# Designing a minibinder for a ubiquitin-like fold

An exposed β-strand edge poses a double chemical problem. Its backbone needs hydrogen-bond partners in the proper register, while the greasy side chains beside it need covering without burying nearby charges unpaired. Here such edges belong to the ubiquitin-like domain of membrane-anchored ubiquitin-fold protein 2 from Arabidopsis thaliana.

Target sequence: LEIKFRLNDGSDIGPKLFPDATTVATLKETVVAQWPRDKENGPKTVKDVKLISAGRILENNKTVGDC

Starting binder, 87 residues: SRKKRLKELKKETRKALREILKELEEEGDPNAKVNIFIMVPEKGKIEGLPFPYPLGIKEIRENLDEIAEEIAKIIVEEEEKAAAANQ

Backbone model:
């Protein structure tokens, strides 16, 4: 599955291929690891990233397929 | 209706933001911050907020309704796009 994160300035992290069994935690790790180096506004750890789906906070142990 | 769906999503998102705020406050660091992303129905698409990152305790507390509304708008727009793509 190809996933792209759109940042608030219109730039993107990815697209990047992930297995269907990829967890929410892995997505957050990707955001932390691949945040552009020339920007200082990025999260430092997984704890600093929240994903919301349909108004609900996604738990780290859920898979992308469960979302 | 769009208006009804937006209202429901705003209500749910307000709850989520209050939970995030409580978590940040419980860290004990007044400078605790968070980056929020939205997982939308379109497969493989994750949206950021149209706000400067990161969001801190004061920003969330003072702008909770505004942030919830923007998140709900993003979700509704993306749901409508996904519905149109399935026609």
């Amino acid at each position: 599955l190809e996933i792209k994160f759109r940042l608030n300035d219109g730039s993107d992290i990815g697209p990047k291929l992930f297995p269907d069994a990829t967890t929410v935690a892995t997505l957050k790790e990707t955001v932390v690891a691949q945040w552009p180096r020339d920007k200082e506004n990025g999260p430092k750890t997984v704890k600093d990233v929240k994903l919301i789906s349909a108004g609900r906070i996604l738990e780290n142990n859920k898979t992308v397929g469960d979302c | 209706s769009r208006k009804k769906r937006l209202k429901e999503l705003k209500k749910e998102t307000r709850k989520a933001l209050r939970e995030i705020l409580k978590e940040l406050e419980e860290e004990g660091d007044p400078n605790a911050k968070v980056n929020i992303f939205i997982m939308v129905p379109e497969k493989g698409k994750i949206e950021g907020l149209p706000f400067p990152y990161p969001l801190g305790i004061k920003e969330i507390r003072e702008n909770l309704d505004e942030i919830a509304e923007e998140i709900a708008k993003i979700i509704v727009e993306e749901e409508e796009k996904a519905a149109a793509a399935n026609q």

Nothing here is measured: all structures and outcomes are computed.

The binder's strand 1 pairs with the backbone around target K50 and I52, its strand 2 pairs with target K4 and R6, and its helix 1 lies across target A54, G55 and I57. Target residues are always labelled as such; all others are the binder's. Each mutant is built on the running best, initially the starting binder, and its edits carry forward only if it improves on that design.

## 1. T13->I/Y53->H/I71->M

If T13->I/Y53->H/I71->M is engineered into this binder, the target is predicted to find it an essentially unchanged partner. I13 in helix 1 settles against target G55, which threonine only grazes. In a loop, H53 gives up tyrosine's packing against target N8, W35 and N41, while position 71 in helix 2 stays marginal to target I52. The effects may cancel, or each may be small.

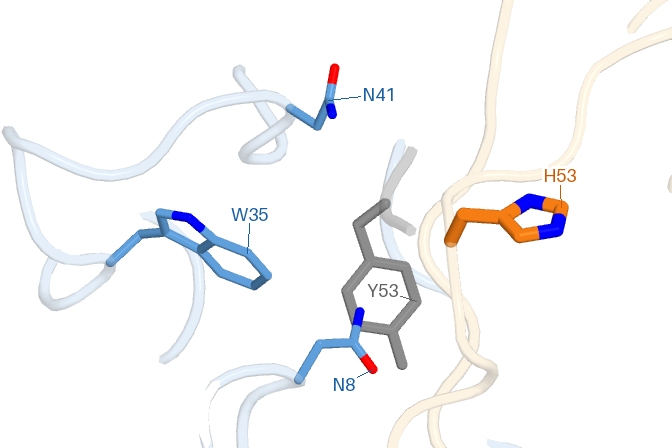
Y53->H beside target N8, W35 and N41, with the old side chain gray, the new one orange and target residues blue. Here and below, any dashes link polar atoms that lie close in one sampled model; the description keeps to bonds found in a majority of the models.

## 2. I20->A/M39->A/I46->E

The I20->A/M39->A/I46->E variant is expected to lose much of its affinity. A20 in helix 1 scarcely reaches target K50 and I57, and A39 in strand 1 trades target L58 and C67 for target S53. In strand 2, E46 leaves target I3 and F5, and its backbone pairing slips from target K4 and R6 to target E2 and K4. Lost hydrophobic cover is a plausible cause, though no edit can be singled out.

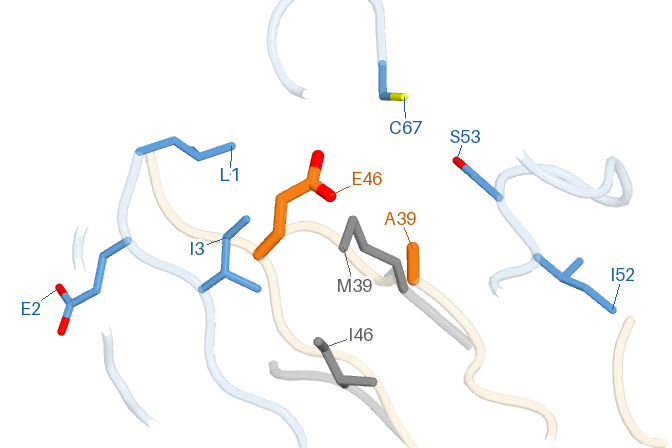
I46->E and M39->A near target L1, E2, I3, I52, S53 and C67, with the old binder laid onto the new pose.

## 3. K45->R

The predicted affinity conferred by K45->R far exceeds that of the running best. Lysine at this strand 2 position only brushes target K4. Arginine lies against target E2 and forms a salt bridge with it, despite the like charge of target K4 nearby. Its broad guanidinium group probably engages the carboxylate more readily. M39 also shifts onto target F5 and L51, although the same shift brings no net benefit in mutant 1. This mutant becomes the running best.

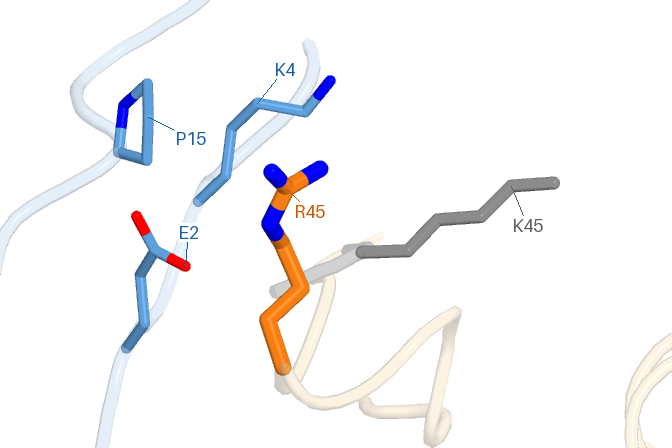
K45->R with target E2, K4 and P15, the old binder superimposed on the new pose.

## 4. R5->M/T13->S/P52->L

Following R5->M/T13->S/P52->L, this binder is predicted to bind more weakly. In helix 1, M5 loses a glancing contact with target A54, and S13 remains peripheral to target G55. In the loop, L52 loses proline's backbone hydrogen bond to target N8, and elsewhere N35 releases target N41. Proline may help hold the loop in shape, but its contribution is not isolated.

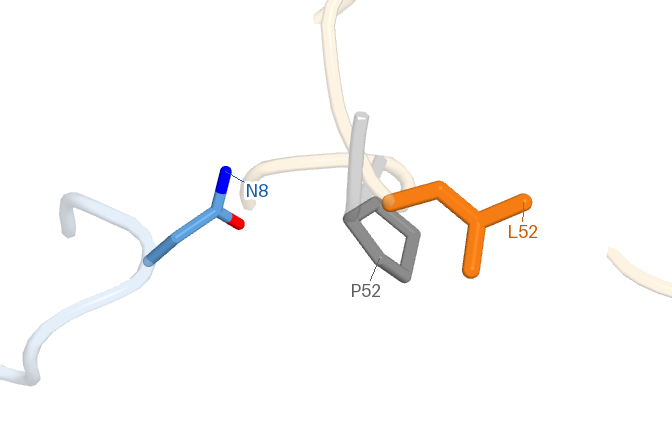
P52->L beside target N8.

## 5. K10->R

If K10->R goes ahead, the running best is expected to be roughly matched as a binder. Neither side chain makes a lasting contact with the target from this helix 1 position. The substitution that helps at position 45 apparently offers nothing without a partner in reach.

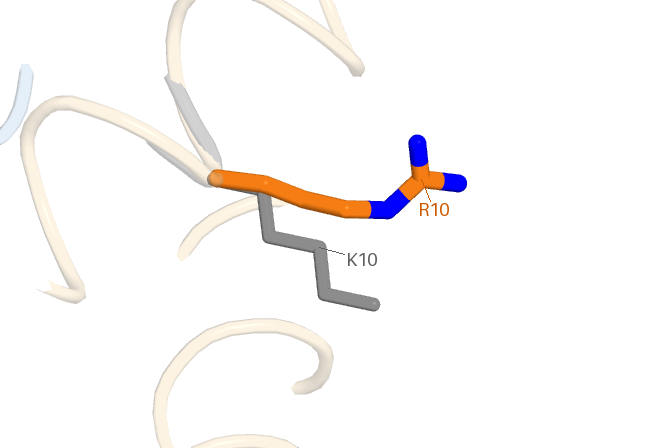
K10->R, with no target residue close enough to draw.

## 6. K33->H

With K33->H engineered in, the target is predicted to find the binder much the same partner. This loop lysine skims target D48, and histidine skims target N41 and D48. The F51 backbone gains a hydrogen bond to target N8, while N35 and P54 lose their hold on target N41. This rim seems to tolerate small rearrangements.

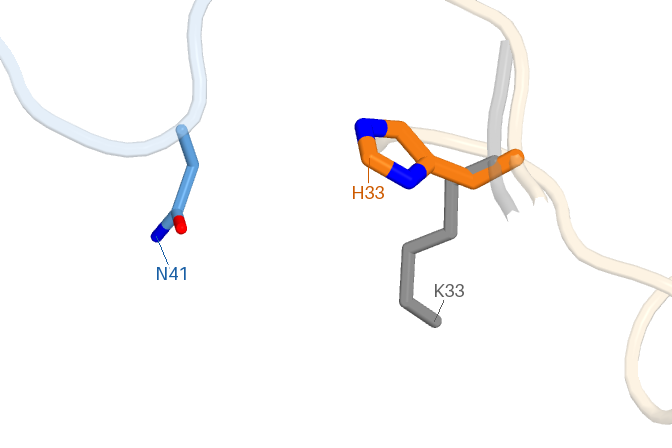
K33->H beside target N41.

## 7. T13->I

The T13->I variant is expected to keep about the affinity of the running best. The more hydrophobic isoleucine again rests on target G55, and F51 gains its backbone bond to target N8, but L9 and I75 come away from target A54. Contact appears to be redistributed without net gain.

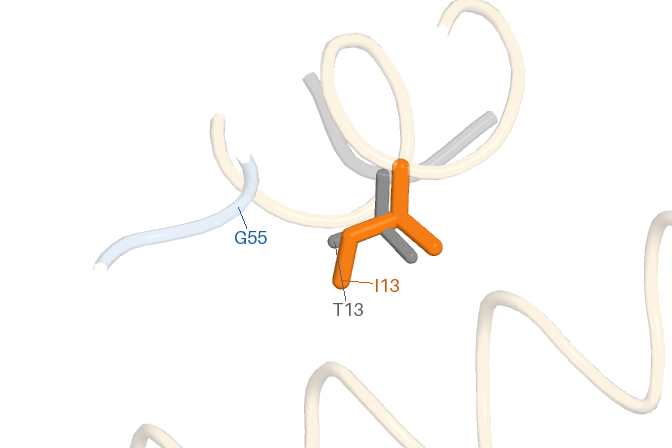
T13->I beside target G55.

## 8. P54->G

The computed affinity conferred by P54->G trails that of the running best. The loop proline rests against target N41, whereas glycine makes no steady contact, and the P52 backbone loses its hydrogen bond to target N8. Replacing the most constrained residue with the most flexible probably makes this loop costlier to order.

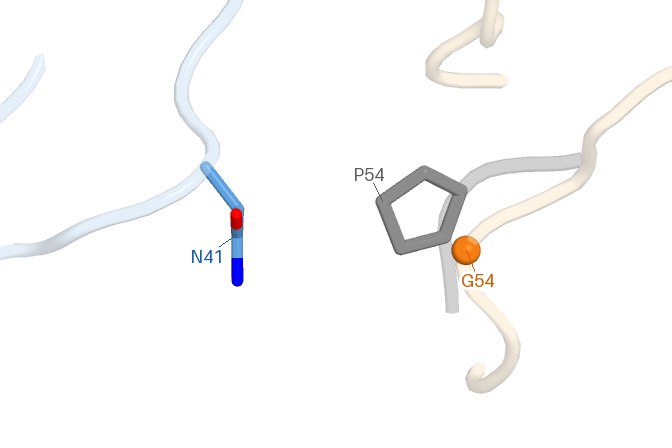
P54->G beside target N41.

## 9. N35->H/F37->M/M39->S

Following N35->H/F37->M/M39->S, modelled binding is far weaker. Strand 1 keeps its backbone pairing, and H35 even adds packing against target W35, G42 and P43. However, F37 fills a hydrophobic pocket of target F5, L7, V31, W35 and L51, where M37 reaches only target F5 and L51. S39 exchanges methionine's nonpolar neighbours for target S53. Strand pairing evidently cannot make up for poorer filling, though the edits are not separated.

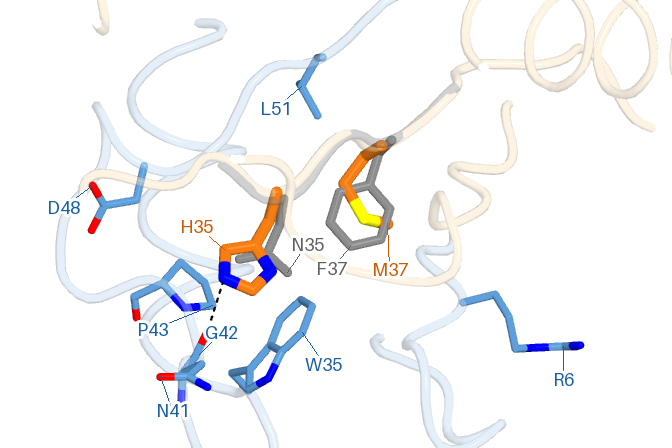
F37->M and N35->H among target W35, N41, G42, P43, D48 and L51.

## 10. M39->Q

If M39->Q goes ahead, the running best is predicted to remain by far the better binder. Methionine nestles against target F5, L51 and I52. Glutamine, similar in length but polar, instead hydrogen-bonds to target S53. F37 also loses target F5, and the salt bridge from R45 to target E2 breaks. This single edit suggests that a new hydrogen bond is poor payment for hydrophobic packing that supports neighbouring contacts.

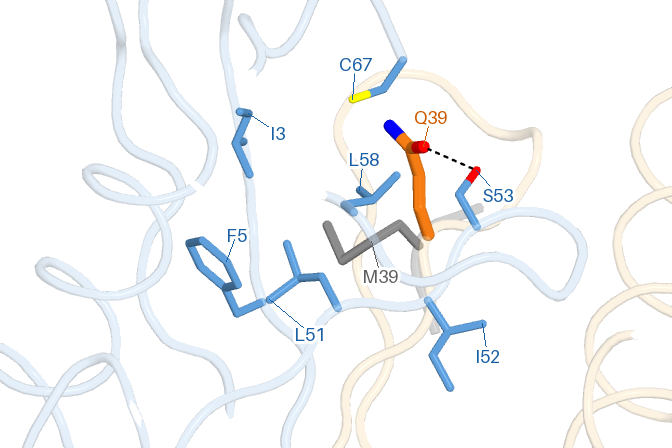
M39->Q among target F5, L51, I52 and S53.

## 11. E12->N/V34->N/M39->Y

If E12->N/V34->N/M39->Y is engineered in, the target is expected to find the binder a much looser partner. N12 in helix 1 forfeits glutamate's salt bridge to target R56, while loop residue N34 adds a hydrogen bond to target K50. Y39 lies against target S53, L58 and C67 instead of target F5, L51 and I52. The rigid ring may fit poorly where methionine can bend, and the lost charge pair may add to the cost.

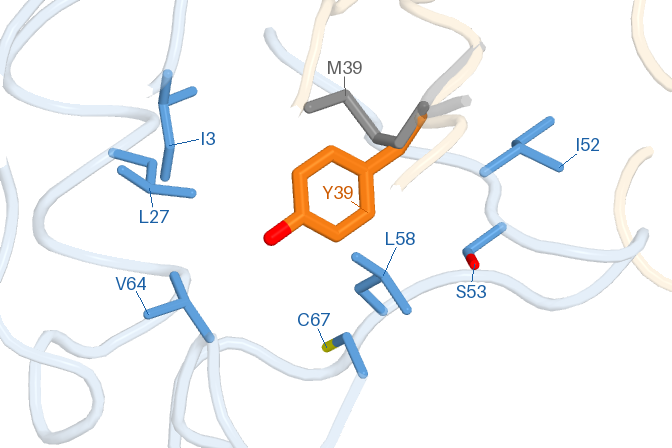
M39->Y among target I52, S53, L58 and C67.

## 12. I75->M

The I75->M variant is predicted to retain roughly the affinity of the running best. Both side chains reach from helix 2 to target A54. Covering that small methyl group seems to demand no particular hydrophobic shape.

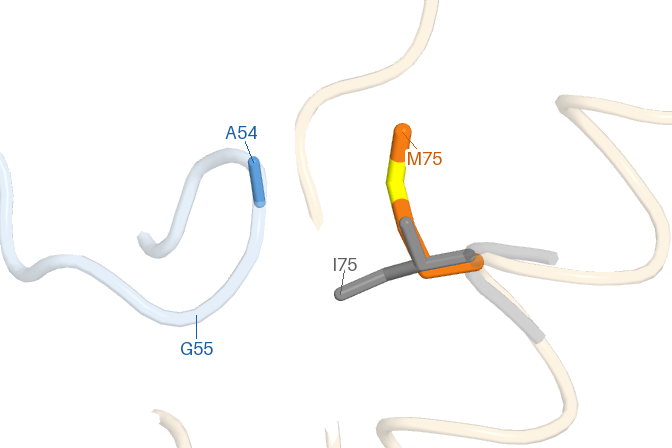
I75->M beside target A54 and G55.

## 13. I36->W/I46->M/P54->T

The modelled affinity conferred by I36->W/I46->M/P54->T falls far behind that of the running best. W36 in strand 1 touches target K50 as well as target I52, and M46 keeps its backbone pairing while adding target I3. T54 hardly reaches target N41, P52 loses its bond to target N8, and I75 leaves target A54. The loop changes echo mutant 8, and tryptophan's bulk may impose a further cost.

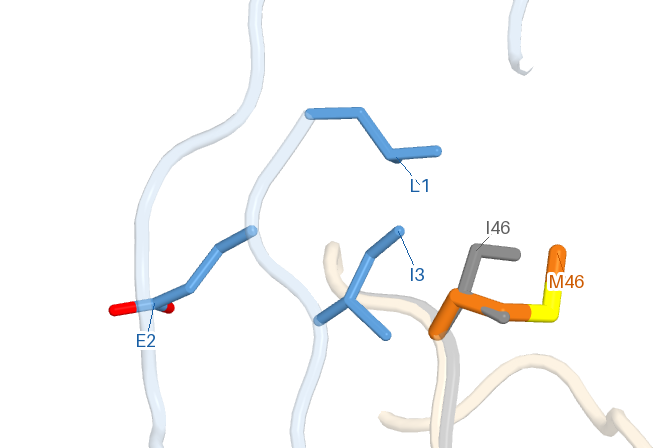
I46->M beside target L1, E2 and I3.

## 14. E19->D

Following E19->D, this binder is expected to bind about as strongly as before. Either acid sits on helix 1 at the fringe of target I57. Shortening the side chain preserves its charge and removes no substantial contact, which probably explains the tolerance.

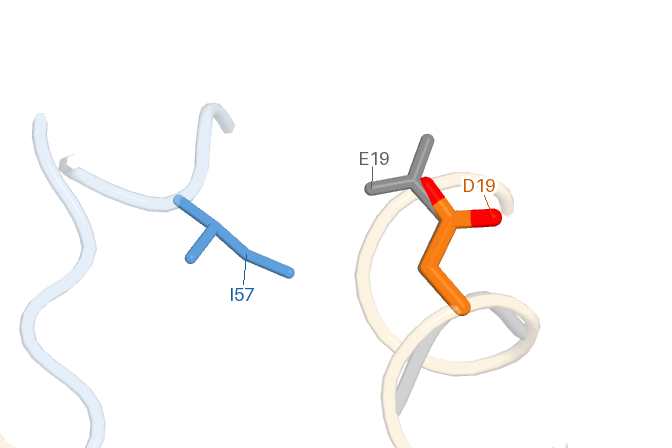
E19->D beside target I57.

## 15. I20->G/P50->N/F51->N

If I20->G/P50->N/F51->N goes ahead, the running best is predicted to be the much stronger binder. N50, at the end of strand 2, adds hydrogen bonds to the backbone of target R6 and N8, and the N51 backbone bonds to target N8. But G20 loses isoleucine's packing against target K50 and I57, while L9 and E12 slip off target A54 and G55. Glycine, a poor helix former with no side chain, may loosen helix 1, though the other edits could contribute.

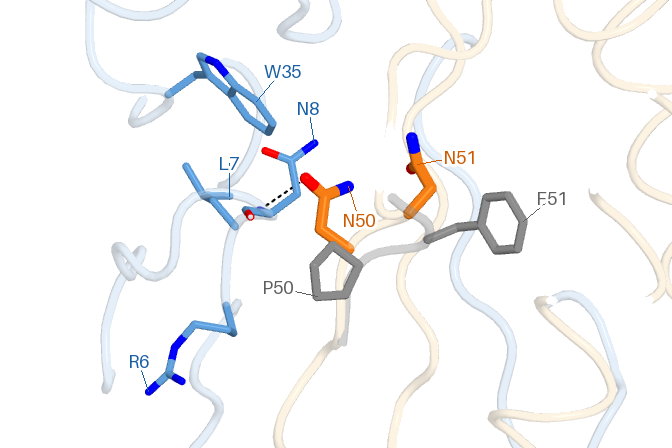
P50->N and F51->N near target R6, L7, N8 and W35.

## 16. I20->E/E23->Q/I38->W

With I20->E/E23->Q/I38->W engineered in, the target is predicted to find the binder a far looser partner. E20 takes over the salt bridge to target K50 but abandons target I57, and Q23 keeps only a hydrogen bond to that lysine. W38 in strand 1 gains packing against target I52. Meanwhile L9, E12 and A16 lose their packing against target A54, G55 and I57, suggesting that a relocated charge pair cannot keep helix 1 seated.

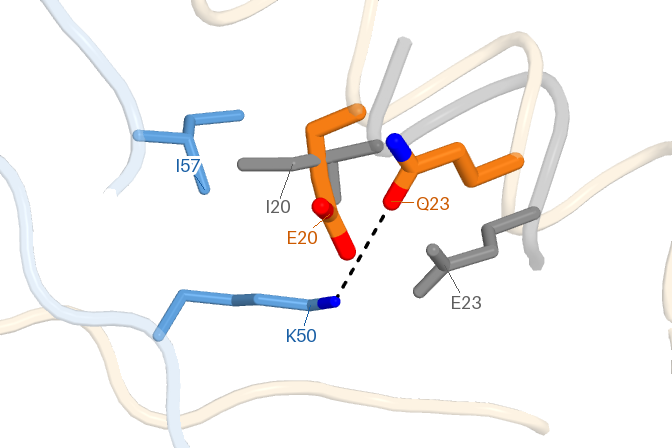
I20->E and E23->Q beside target K50 and I57.

## 17. V34->H/I36->Y/G48->Y

The V34->H/I36->Y/G48->Y variant is expected to lose a great deal of affinity. H34 keeps valine's neighbours, and Y36 adds target K50. In strand 2, Y48 reaches target L7, N8 and W35 but loses glycine's backbone bond to target K4. The whole binder shifts, and helix 1 sheds contacts with target A54 and I57. The original pose may lack room for these rings together.

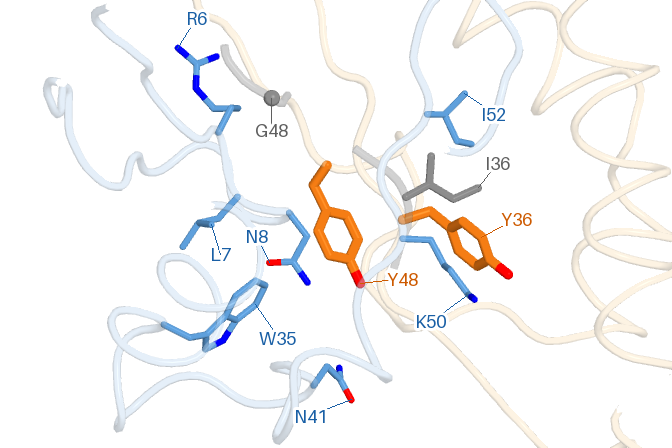
G48->Y and I36->Y near target R6, L7, N8, W35, K50 and I52, with the old binder laid onto the new pose.

## 18. A16->V/E47->Y/P52->T

The predicted affinity conferred by A16->V/E47->Y/P52->T trails that of the running best by a wide margin. V16 in helix 1 adds target I52 and R56 to alanine's contact with target I57. Y47 in strand 2 still touches target K4 but loses the salt bridge, and T52 retains the backbone bond to target N8. These contacts do not readily explain so large a loss; crowding under the helix or a floppier loop might.

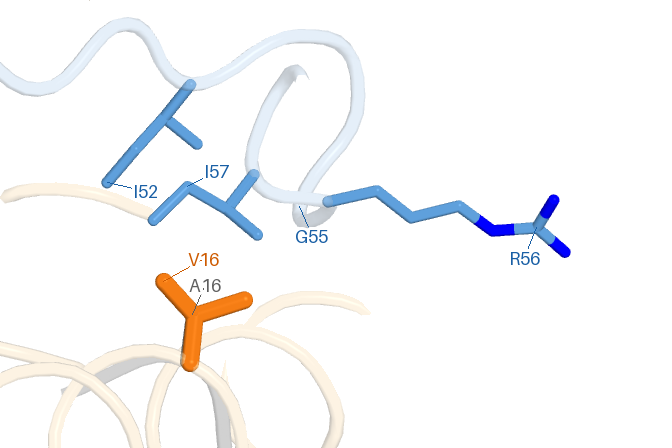
A16->V among target I52, G55, R56 and I57.

## 19. N35->Q/I46->M/P50->Q

Following N35->Q/I46->M/P50->Q, this binder is predicted to bind more strongly. Q35 preserves asparagine's hydrogen bonds and extends to target W35 and P43. M46 adds packing against target L1. Q50 has the backbone NH that proline lacks and pairs with target R6, while also hydrogen-bonding to target N8. Together these gains seem to outweigh losing E47's salt bridge to target K4 and P54's contact with target N41, but no edit can claim the credit alone. All three carry forward.

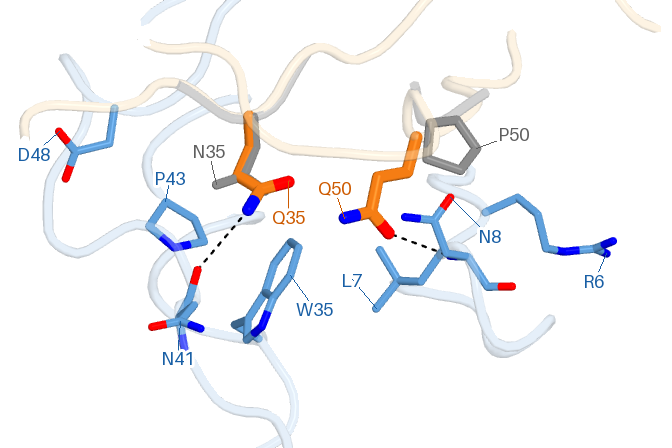
N35->Q and P50->Q among target R6, L7, N8, W35, N41 and P43.

## What this target wants from a binder

The best design overall is mutant 19, which carries N35->Q/K45->R/I46->M/P50->Q relative to the start. It is predicted to bind far better than the starting binder, and its interface is modelled with confidence.

Final sequence: SRKKRLKELKKETRKALREILKELEEEGDPNAKVQIFIMVPEKGRMEGLQFPYPLGIKEIRENLDEIAEEIAKIIVEEEEKAAAANQ

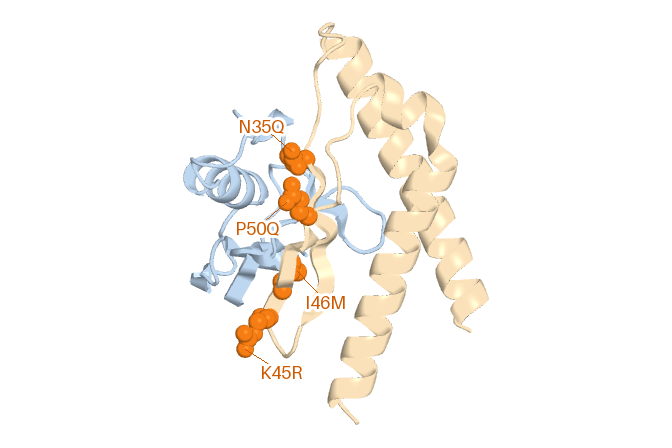
The final complex, with the target pale blue, the binder pale orange and side chains that differ from the start as orange spheres.

The predictions favor two binder strands paired with the target's backbone and supported by close hydrophobic packing. F37 fills the pocket around target L7, V31 and W35, and flexible, nonpolar M39 covers target F5, L51 and I52. Arginine at position 45, facing target E2, is the clearest single gain. Glutamines at 35 and 50 with methionine at 46 are favored as a set.

On helix 1, the favored arrangement places small A16 and hydrophobic I20 over target I57, with the acids E12, E23 and E27 meeting target R56, K50 and K47, respectively. Proline is favored at 54, and less certainly at 52, probably for loop shape, since the best design does without P54's direct contact. The single edits at 10, 13, 19, 33 and 75 make little predicted difference.

The predictions argue against a polar side chain at 39 and glycine at 54. With less certainty, because the edits come in groups, they also disfavor small or aromatic residues at 39, shrinking or charging I20, removing the F37 ring, an acid at 46, and bulky rings at 36 or 48. Added contacts appear to help only when the hydrophobic anchors and the strand register stay in place.